# Design review: a nanobody against signal peptidase I

The target was bacterial signal peptidase I, the enzyme that cuts signal peptides from exported proteins; the sequence used may cover just one domain. The site combined an exposed strand, a greasy helical patch and neighbouring loops, which the nanobody met with its CDRs and part of its framework.

Target sequence: MFPTFKSGQHVLVSRAYWLVGPIKDNDVVVLTDTGPTGYIIKRVMWSAGETVNWKWAPENYDIRKGPFVVPPGCVYVLGDNRPESEDSRKFGPRKVEEILGKVLVR

Starting nanobody: QVQLQESGGGLVQAGGSLRLSCAASGRITSDFLIGWFRQAPGKEREFVAAVILSNGRTYNADSVKGRFTISRDNAKNTVSLQMNSLKPEDTAVYYCAAEDLSGIGPEPFEYWGQGTQVTVSS

All structures and binding outcomes here came from computer prediction, and none was measured in an experiment. Residues are numbered sequentially along each chain, without an antibody numbering scheme. Each variant was built on the current lead, initially the starting nanobody, and compared with it.

## 1. Isoleucine at 101

The first variant had isoleucine in place of Leu101 in the binder's CDR3. The leucine had rested against target Leu12 and formed a backbone-to-backbone hydrogen bond with target Val13.

The thing to know about this swap is that it greatly weakened the predicted interaction, and it was dropped. No reliable pose emerged. The two side chains are equally large and greasy, so shape probably mattered: isoleucine branches nearer the backbone and may have crowded the pairing.

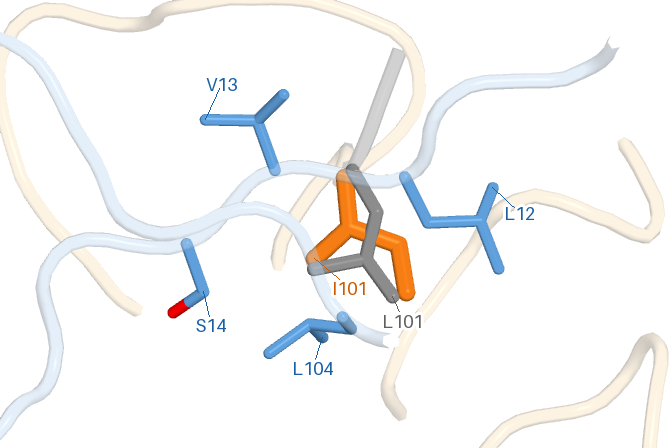
Isoleucine in place of binder Leu101 near target Leu12 and Val13, with the old side chain gray, the new one orange and target residues blue. Each close-up shows one of several predicted models, with close polar atoms joined by dashes; only those that persist from model to model count as bonds in the text.

## 2. Tyrosine at 31, methionine at 102, isoleucine at 108

This variant put tyrosine in place of binder Asp31 in CDR1, with methionine for Ser102 and isoleucine for Pro108 in CDR3. On the target, the aspartate had touched Leu12, the serine had paired backbones with Phe5, and the proline had lain against Arg15 and Ala16.

The predicted binding verdict was much worse, and the lead stood. The model could not place the variant with confidence. Added bulk may have been responsible, but no one swap could be blamed.

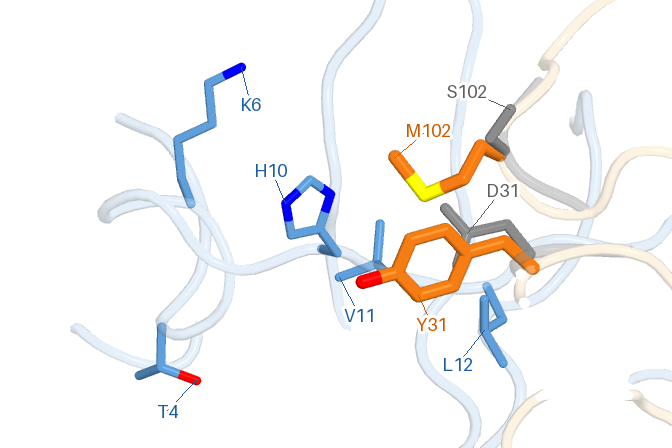
Methionine in place of binder Ser102 and tyrosine in place of Asp31, with target Thr4, Lys6, His10 and Leu12.

## 3. Lysine at 103

Lysine went in place of binder Gly103, a CDR3 residue that had only grazed target Pro3, Thr4, Phe5 and Val13.

On inspection, the swap barely moved predicted binding, and it was not kept. The lysine settled against target Thr4, suggesting room for a long side chain but little reward in this setting.

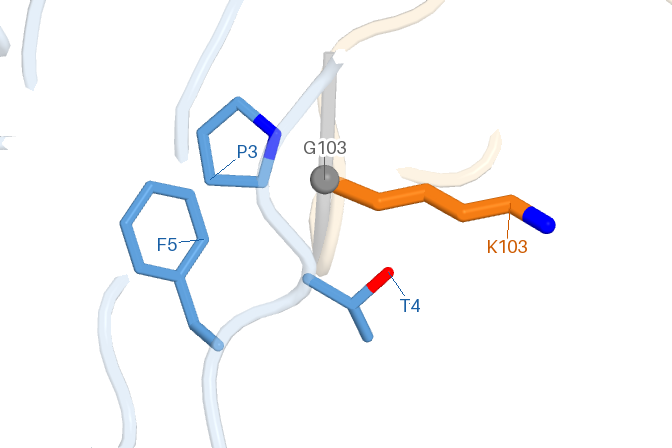
Lysine in place of binder Gly103, beside target Pro3, Thr4 and Phe5.

## 4. Asparagine at 57

Here asparagine stood in place of binder Arg57 in CDR2, which had hydrogen-bonded to the backbone of target Val105.

The variant's predicted interaction kept about the strength of the current lead, which stayed. The shorter asparagine merely brushed target Val105 and Arg106, so the arginine's bond had probably contributed little overall.

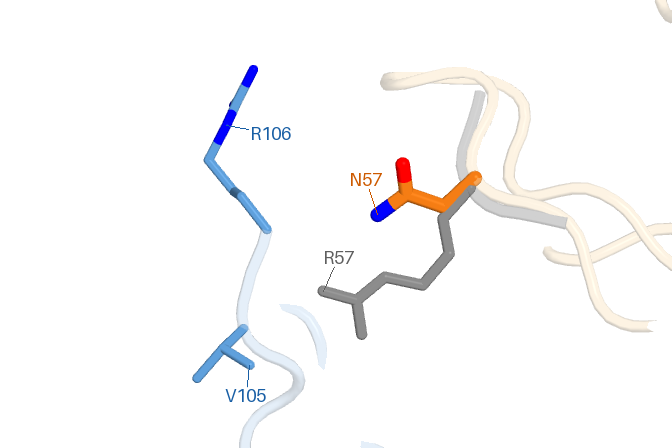
Asparagine in place of binder Arg57, near target Val105 and Arg106.

## 5. Serine at 29, tyrosine at 57, phenylalanine at 104

The binder received serine in place of Thr29, tyrosine in place of Arg57 and phenylalanine in place of Ile104. The CDR1 threonine had made no lasting contact, and the arginine had bonded to target Val105. The CDR3 isoleucine had paired backbones with target Pro3 and packed against target Phe5, Val13, Arg15 and Leu100.

Together these swaps strengthened the predicted interaction, and the variant became the current lead. Ser29 stayed clear of the target, Tyr57 lay against target Arg106, and Phe104 nestled among target Val13, Val30, Tyr39 and Leu100. Binder Asn55 and Tyr59 gained hydrogen bonds to target Arg106, the former to its backbone. Binder Ser102 lost its bond to target Phe5, and binder Pro106 its contact with target Phe2.

The phenylalanine plausibly filled a hydrophobic pocket better, while the tyrosine removed a positive charge beside a target arginine. This variant could not separate those effects.

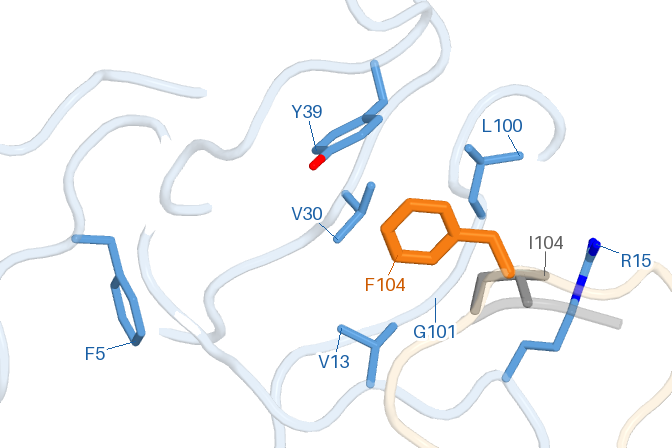
Phenylalanine in place of binder Ile104, among target Val13, Val30, Tyr39 and Leu100.

## 6. Asparagine at 31, arginine at 57, leucine at 104

This variant carried asparagine in place of binder Asp31, arginine in place of Tyr57 and leucine in place of Phe104. The aspartate had touched target Leu12 and hydrogen-bonded to target His10, the tyrosine had leaned on target Arg106, and the phenylalanine had occupied the pocket.

The verdict on predicted binding was worse, so the lead was retained. Asn31 kept only the Leu12 contact, Arg57 skimmed target Val105, and binder Tyr59 lost its bond to target Arg106. Leu104 still reached the pocket and also met target Phe2. The lost polar contacts or the smaller pocket residue could each have contributed.

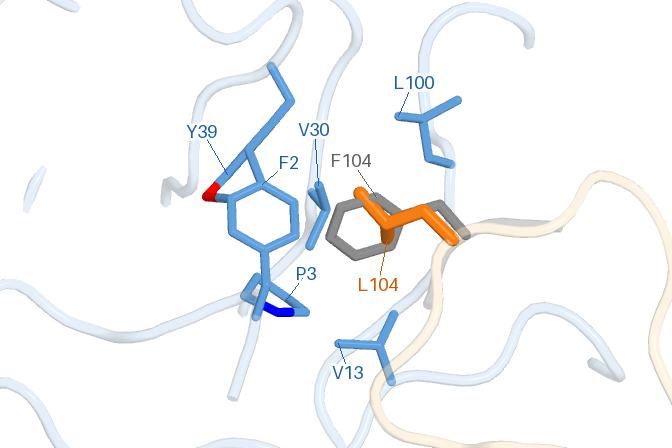
Leucine in place of binder Phe104, with target Phe2, Val13, Val30, Tyr39 and Leu100.

## 7. Arginine at 59

Arginine was tried in place of binder Tyr59. This CDR2 tyrosine had covered target Leu19 and Val20 and hydrogen-bonded to target Arg106.

A look at the prediction showed severely impaired binding, and the swap was discarded. There was no dependable pose. Arginine presumably suited the greasy helix poorly and brought like charges together near target Arg106.

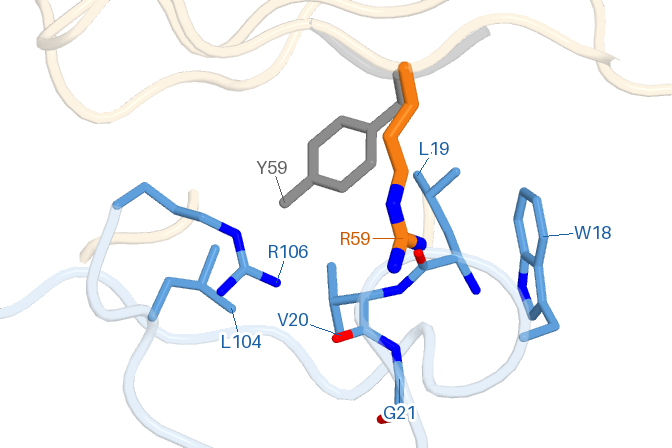
Arginine in place of binder Tyr59, laid onto the earlier design's pose near target Leu19, Val20 and Arg106.

## 8. Phenylalanine at 99

The next variant had phenylalanine in place of binder Glu99, a CDR3 residue that had hydrogen-bonded to target Ser14.

Its predicted interaction lost a great deal of strength against the current lead, which remained. Its placement was uncertain. A phenyl ring cannot replace the carboxylate's hydrogen bond, and it may also have been too bulky here.

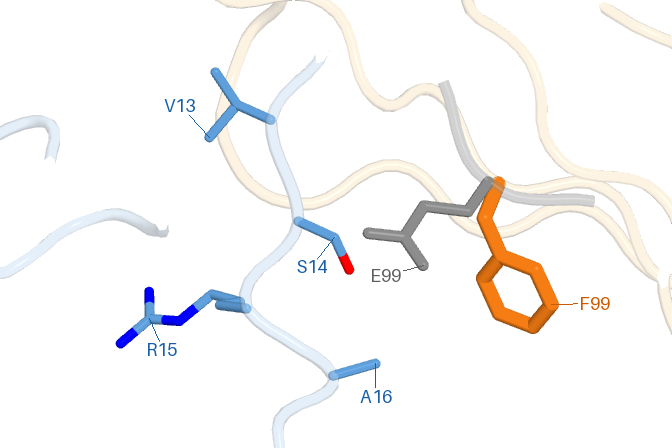
Phenylalanine in place of binder Glu99, laid onto the earlier design's pose beside target Ser14 and Arg15.

## 9. Lysine at 103

Lysine in place of binder Gly103 was tested again, now beside Phe104. In this lead the glycine had only brushed target Val13.

This time the swap strengthened the predicted interaction, giving a new lead. The lysine itself made glancing contact with target Pro3, Thr4 and Val13, but the backbone of binder Gly105 gained hydrogen bonds to target Arg15 and the backbone of target Leu100. Replacing a flexible glycine may have steadied the loop in a shape that paid off only with the swaps of variant 5 present.

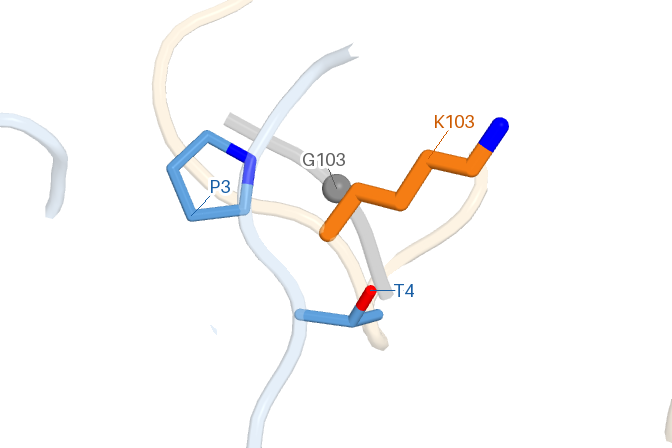
Lysine in place of binder Gly103, next to target Pro3 and Thr4.

## 10. Tyrosine at 55, glutamate at 57, phenylalanine at 101

The swaps were tyrosine in place of binder Asn55, glutamate in place of Tyr57 and phenylalanine in place of Leu101. The asparagine had grazed target Arg106, and the tyrosine had packed against it. The leucine had touched target Leu12 and Leu104 while pairing backbones with target Val13.

Predicted binding came out far worse, and none of the swaps was kept. No trustworthy pose was found. The result fitted a strict shape requirement at binder position 101, although either CDR2 swap could also have been responsible.

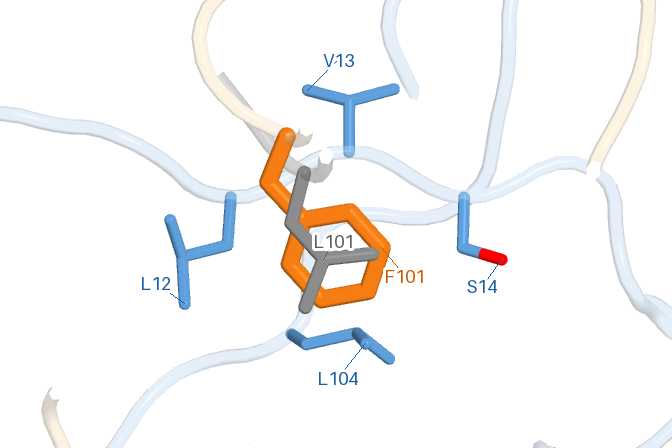
Phenylalanine in place of binder Leu101, near target Leu12, Val13 and Leu104.

## 11. Arginine at 59

Arginine in place of binder Tyr59 was repeated on the lead carrying Lys103. The tyrosine had retained its contacts with target Leu19, Val20 and Arg106.

Here too the swap badly impaired predicted binding and was set aside. Again no pose was convincing, suggesting that the change in CDR3 could not make up for losing this tyrosine.

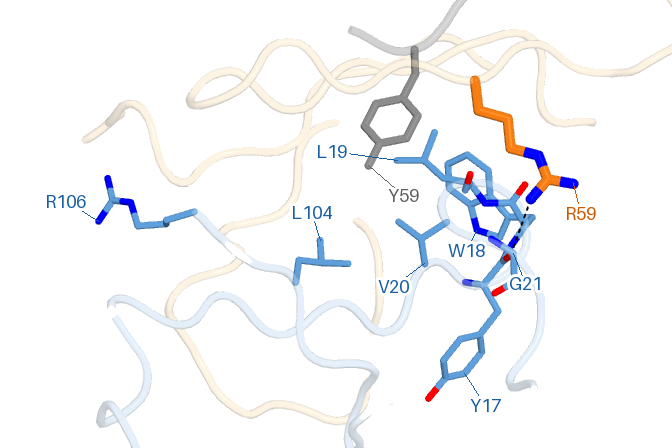
Arginine in place of binder Tyr59, with target Trp18, Leu19, Val20 and Arg106.

## 12. Glutamate at 59

This variant put glutamate in place of binder Tyr59, whose ring had lain over target Leu19 and Val20 within bonding reach of target Arg106.

The modelled interaction fell far below that of the current lead, which stood. The variant could not be docked reliably, even though glutamate might have paired with the arginine. Since both charges fared badly, the likeliest common cause was the missing aromatic cover over the helix.

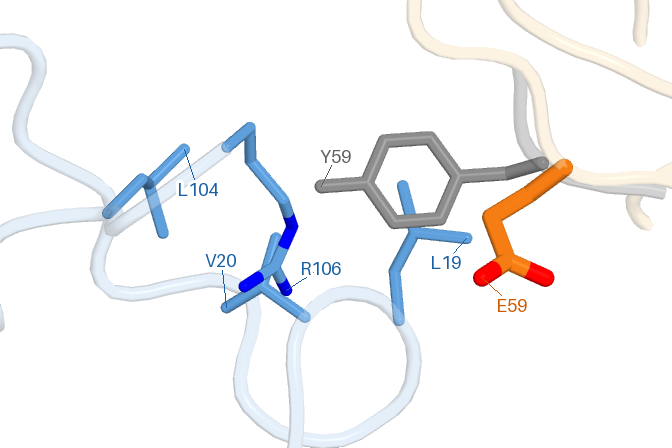
Glutamate in place of binder Tyr59, laid onto the earlier design's pose near target Leu19, Val20 and Arg106.

## 13. Asparagine at 105

Asparagine went in place of binder Gly105 in CDR3, whose backbone had hydrogen-bonded to target Arg15 and Leu100.

This swap weakened the predicted interaction and was not adopted. The asparagine only skimmed target Arg15, and both bonds disappeared. Binder Phe104 shifted onto that arginine, leaving target Val13, Val30 and Tyr39. The loop probably needed glycine's small size or backbone freedom to seat its neighbour in the pocket.

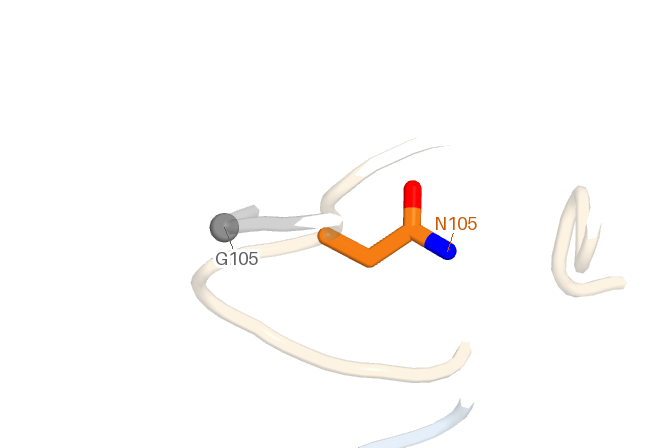
Asparagine in place of binder Gly105, with the old binder laid onto the new pose and no target residue close enough to draw.

## 14. Methionine at 105

The next swap was methionine in place of binder Gly105, the residue bonded to target Arg15 and Leu100.

The predicted verdict was much worse binding, and glycine stayed. Methionine lost both bonds and made only faint contact with target Phe2 and Arg15. With polar and greasy replacements both unfavourable, the trouble appeared to be having a side chain here at all.

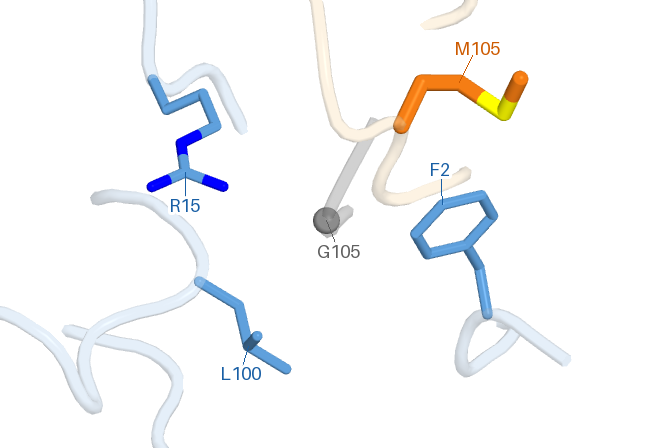
Methionine in place of binder Gly105, near target Phe2, Arg15 and Leu100.

## 15. Serine at 108

Serine was placed in the binder in place of Pro108, which had rested on target Arg15 and Ala16.

On examination, the swap impaired predicted binding, so it was left behind. Serine kept the Ala16 contact but lost Arg15, and a new contact between binder Leu101 and target Ser14 did not compensate. Proline likely supplied both a nonpolar surface and stiffness in the loop.

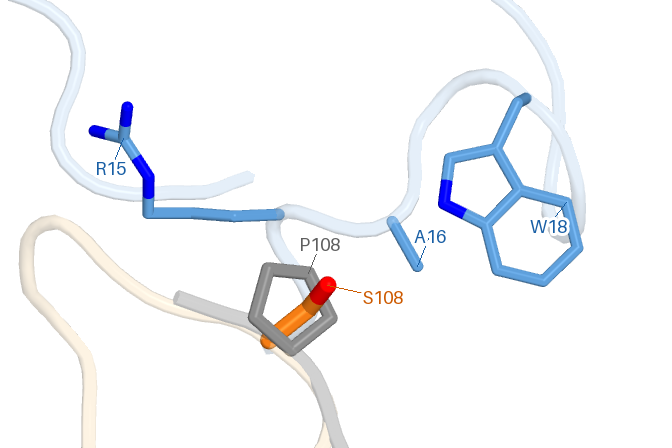
Serine in place of binder Pro108, beside target Arg15, Ala16 and Trp18.

## 16. Asparagine at 33

This variant had asparagine in place of binder Leu33, a CDR1 residue that had scarcely touched target Leu19.

Its predicted interaction was far weaker than that of the current lead, which was kept. No credible pose resulted. So light a contact did not explain the loss; the leucine may have supported the binder's own loops.

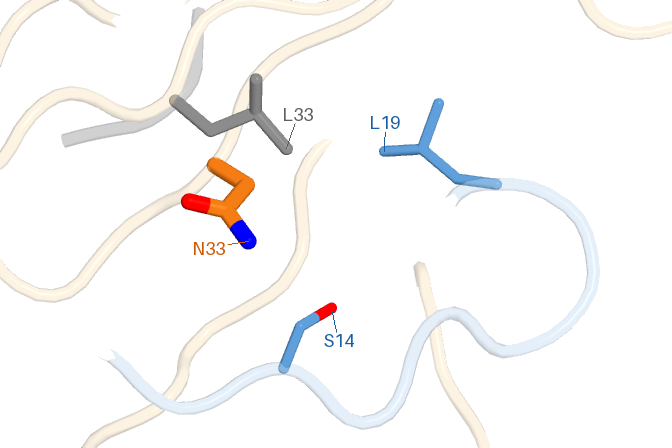
Asparagine in place of binder Leu33, near target Ser14 and Leu19.

## 17. Histidine at 104

Histidine was tried in place of binder Phe104. In this lead the phenylalanine had paired backbones with target Pro3 and contacted target Pro3, Thr4, Phe5, Val13, Val30, Tyr39 and Leu100.

The swap sharply weakened the predicted interaction and was rejected. The model settled on no clear pose. Histidine is also a flat ring, but its polar nitrogens were probably costly to bury in this largely hydrophobic pocket.

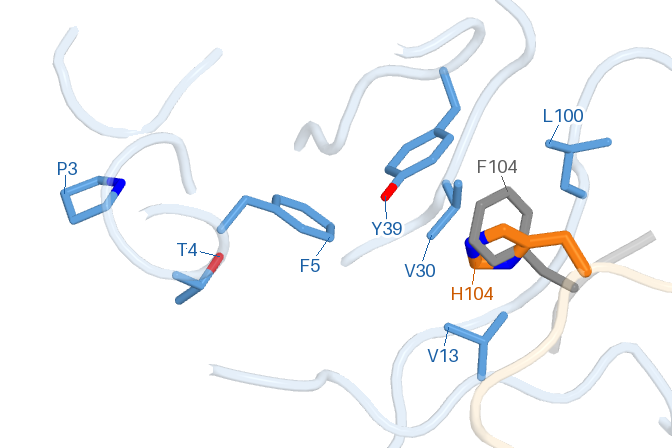
Histidine in place of binder Phe104, among target Phe5, Val13, Val30, Tyr39 and Leu100.

## 18. Leucine at 104

Leucine in place of binder Phe104, the pocket residue, was now tested alone.

The verdict was a decline in predicted binding, and phenylalanine remained. Leucine held on to target Pro3, Val13, Val30, Tyr39 and Leu100, but lost target Thr4 and Phe5 and the bond to Pro3. Binder Gly105 also lost its bond to target Leu100. Leucine did less harm than histidine, suggesting that the pocket needed a nonpolar occupant first and preferred a larger, flatter one.

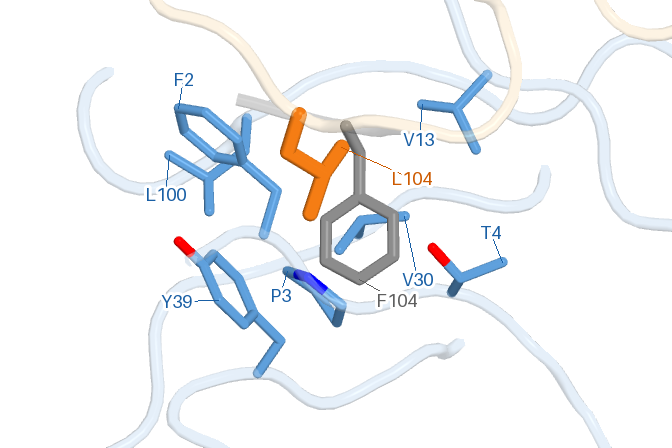
Leucine in place of binder Phe104, with target Pro3, Val13, Val30, Tyr39 and Leu100.

## 19. Arginine at 106

This variant carried arginine in place of binder Pro106, a CDR3 residue that had packed against target Phe2.

A look at this swap showed improved predicted binding, and it was carried forward. The Phe2 contact went, and the new residue's backbone hydrogen-bonded to target Arg15. Releasing the proline's constraint may have let the loop fit more closely. The contacts showed no clear role for the arginine side chain.

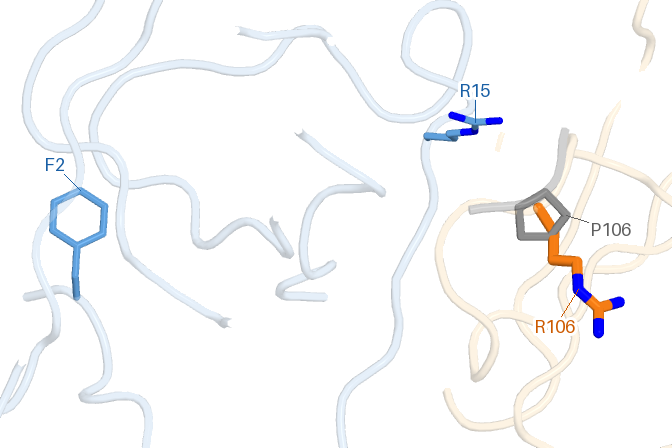
Arginine in place of binder Pro106, near target Phe2 and Arg15.

## The final design and what the target wants

Variant 19 was the best design overall, with a confidently modelled interface and far better predicted binding than the start. It carried five swaps: Ser29, Tyr57, Lys103, Phe104 and Arg106.

Final nanobody: QVQLQESGGGLVQAGGSLRLSCAASGRISSDFLIGWFRQAPGKEREFVAAVILSNGYTYNADSVKGRFTISRDNAKNTVSLQMNSLKPEDTAVYYCAAEDLSKFGREPFEYWGQGTQVTVSS

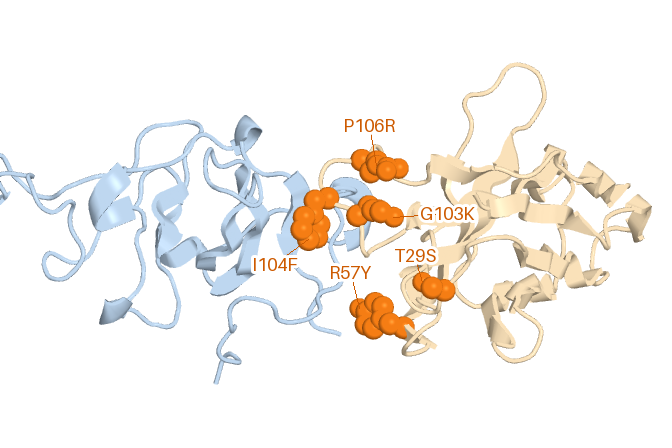
The whole final complex, with the target pale blue, the binder pale orange and the side chains that differ from the start as orange spheres.

In CDR3, the predictions favoured a large nonpolar ring at binder position 104, in the pocket formed by target Val11, Val13, Val30, Tyr39 and Leu100. They also favoured leucine at 101 against the target strand, glutamate at 99 bonding to target Ser14, glycine at 105 and proline at 108. Target Arg15 was held by the backbones of binder Gly105 and Arg106 and by a salt bridge from binder Glu107. Lysine at 103 and arginine at 106 seemed to help through loop shape, the lysine only after other swaps.

Outside CDR3, the predictions favoured aromatic cover for the target's helical patch of Trp18, Leu19 and Val20. Binder Tyr59 was important there, joined by Phe37, Phe47 and the CDR3 residue Phe109, none of which was varied. Binder Asn55, Tyr57 and Tyr59 engaged target Arg106, and binder Asp31 bonded to target His10, although the separate value of those contacts was not established.

The predictions argued against a charge at binder position 59, a polar ring or smaller side chain at 104, and side chains at 105. They also discouraged replacing Glu99 with a hydrophobe, replacing Leu33 or Pro108 with a polar residue, and even a swap as mild as isoleucine in place of Leu101.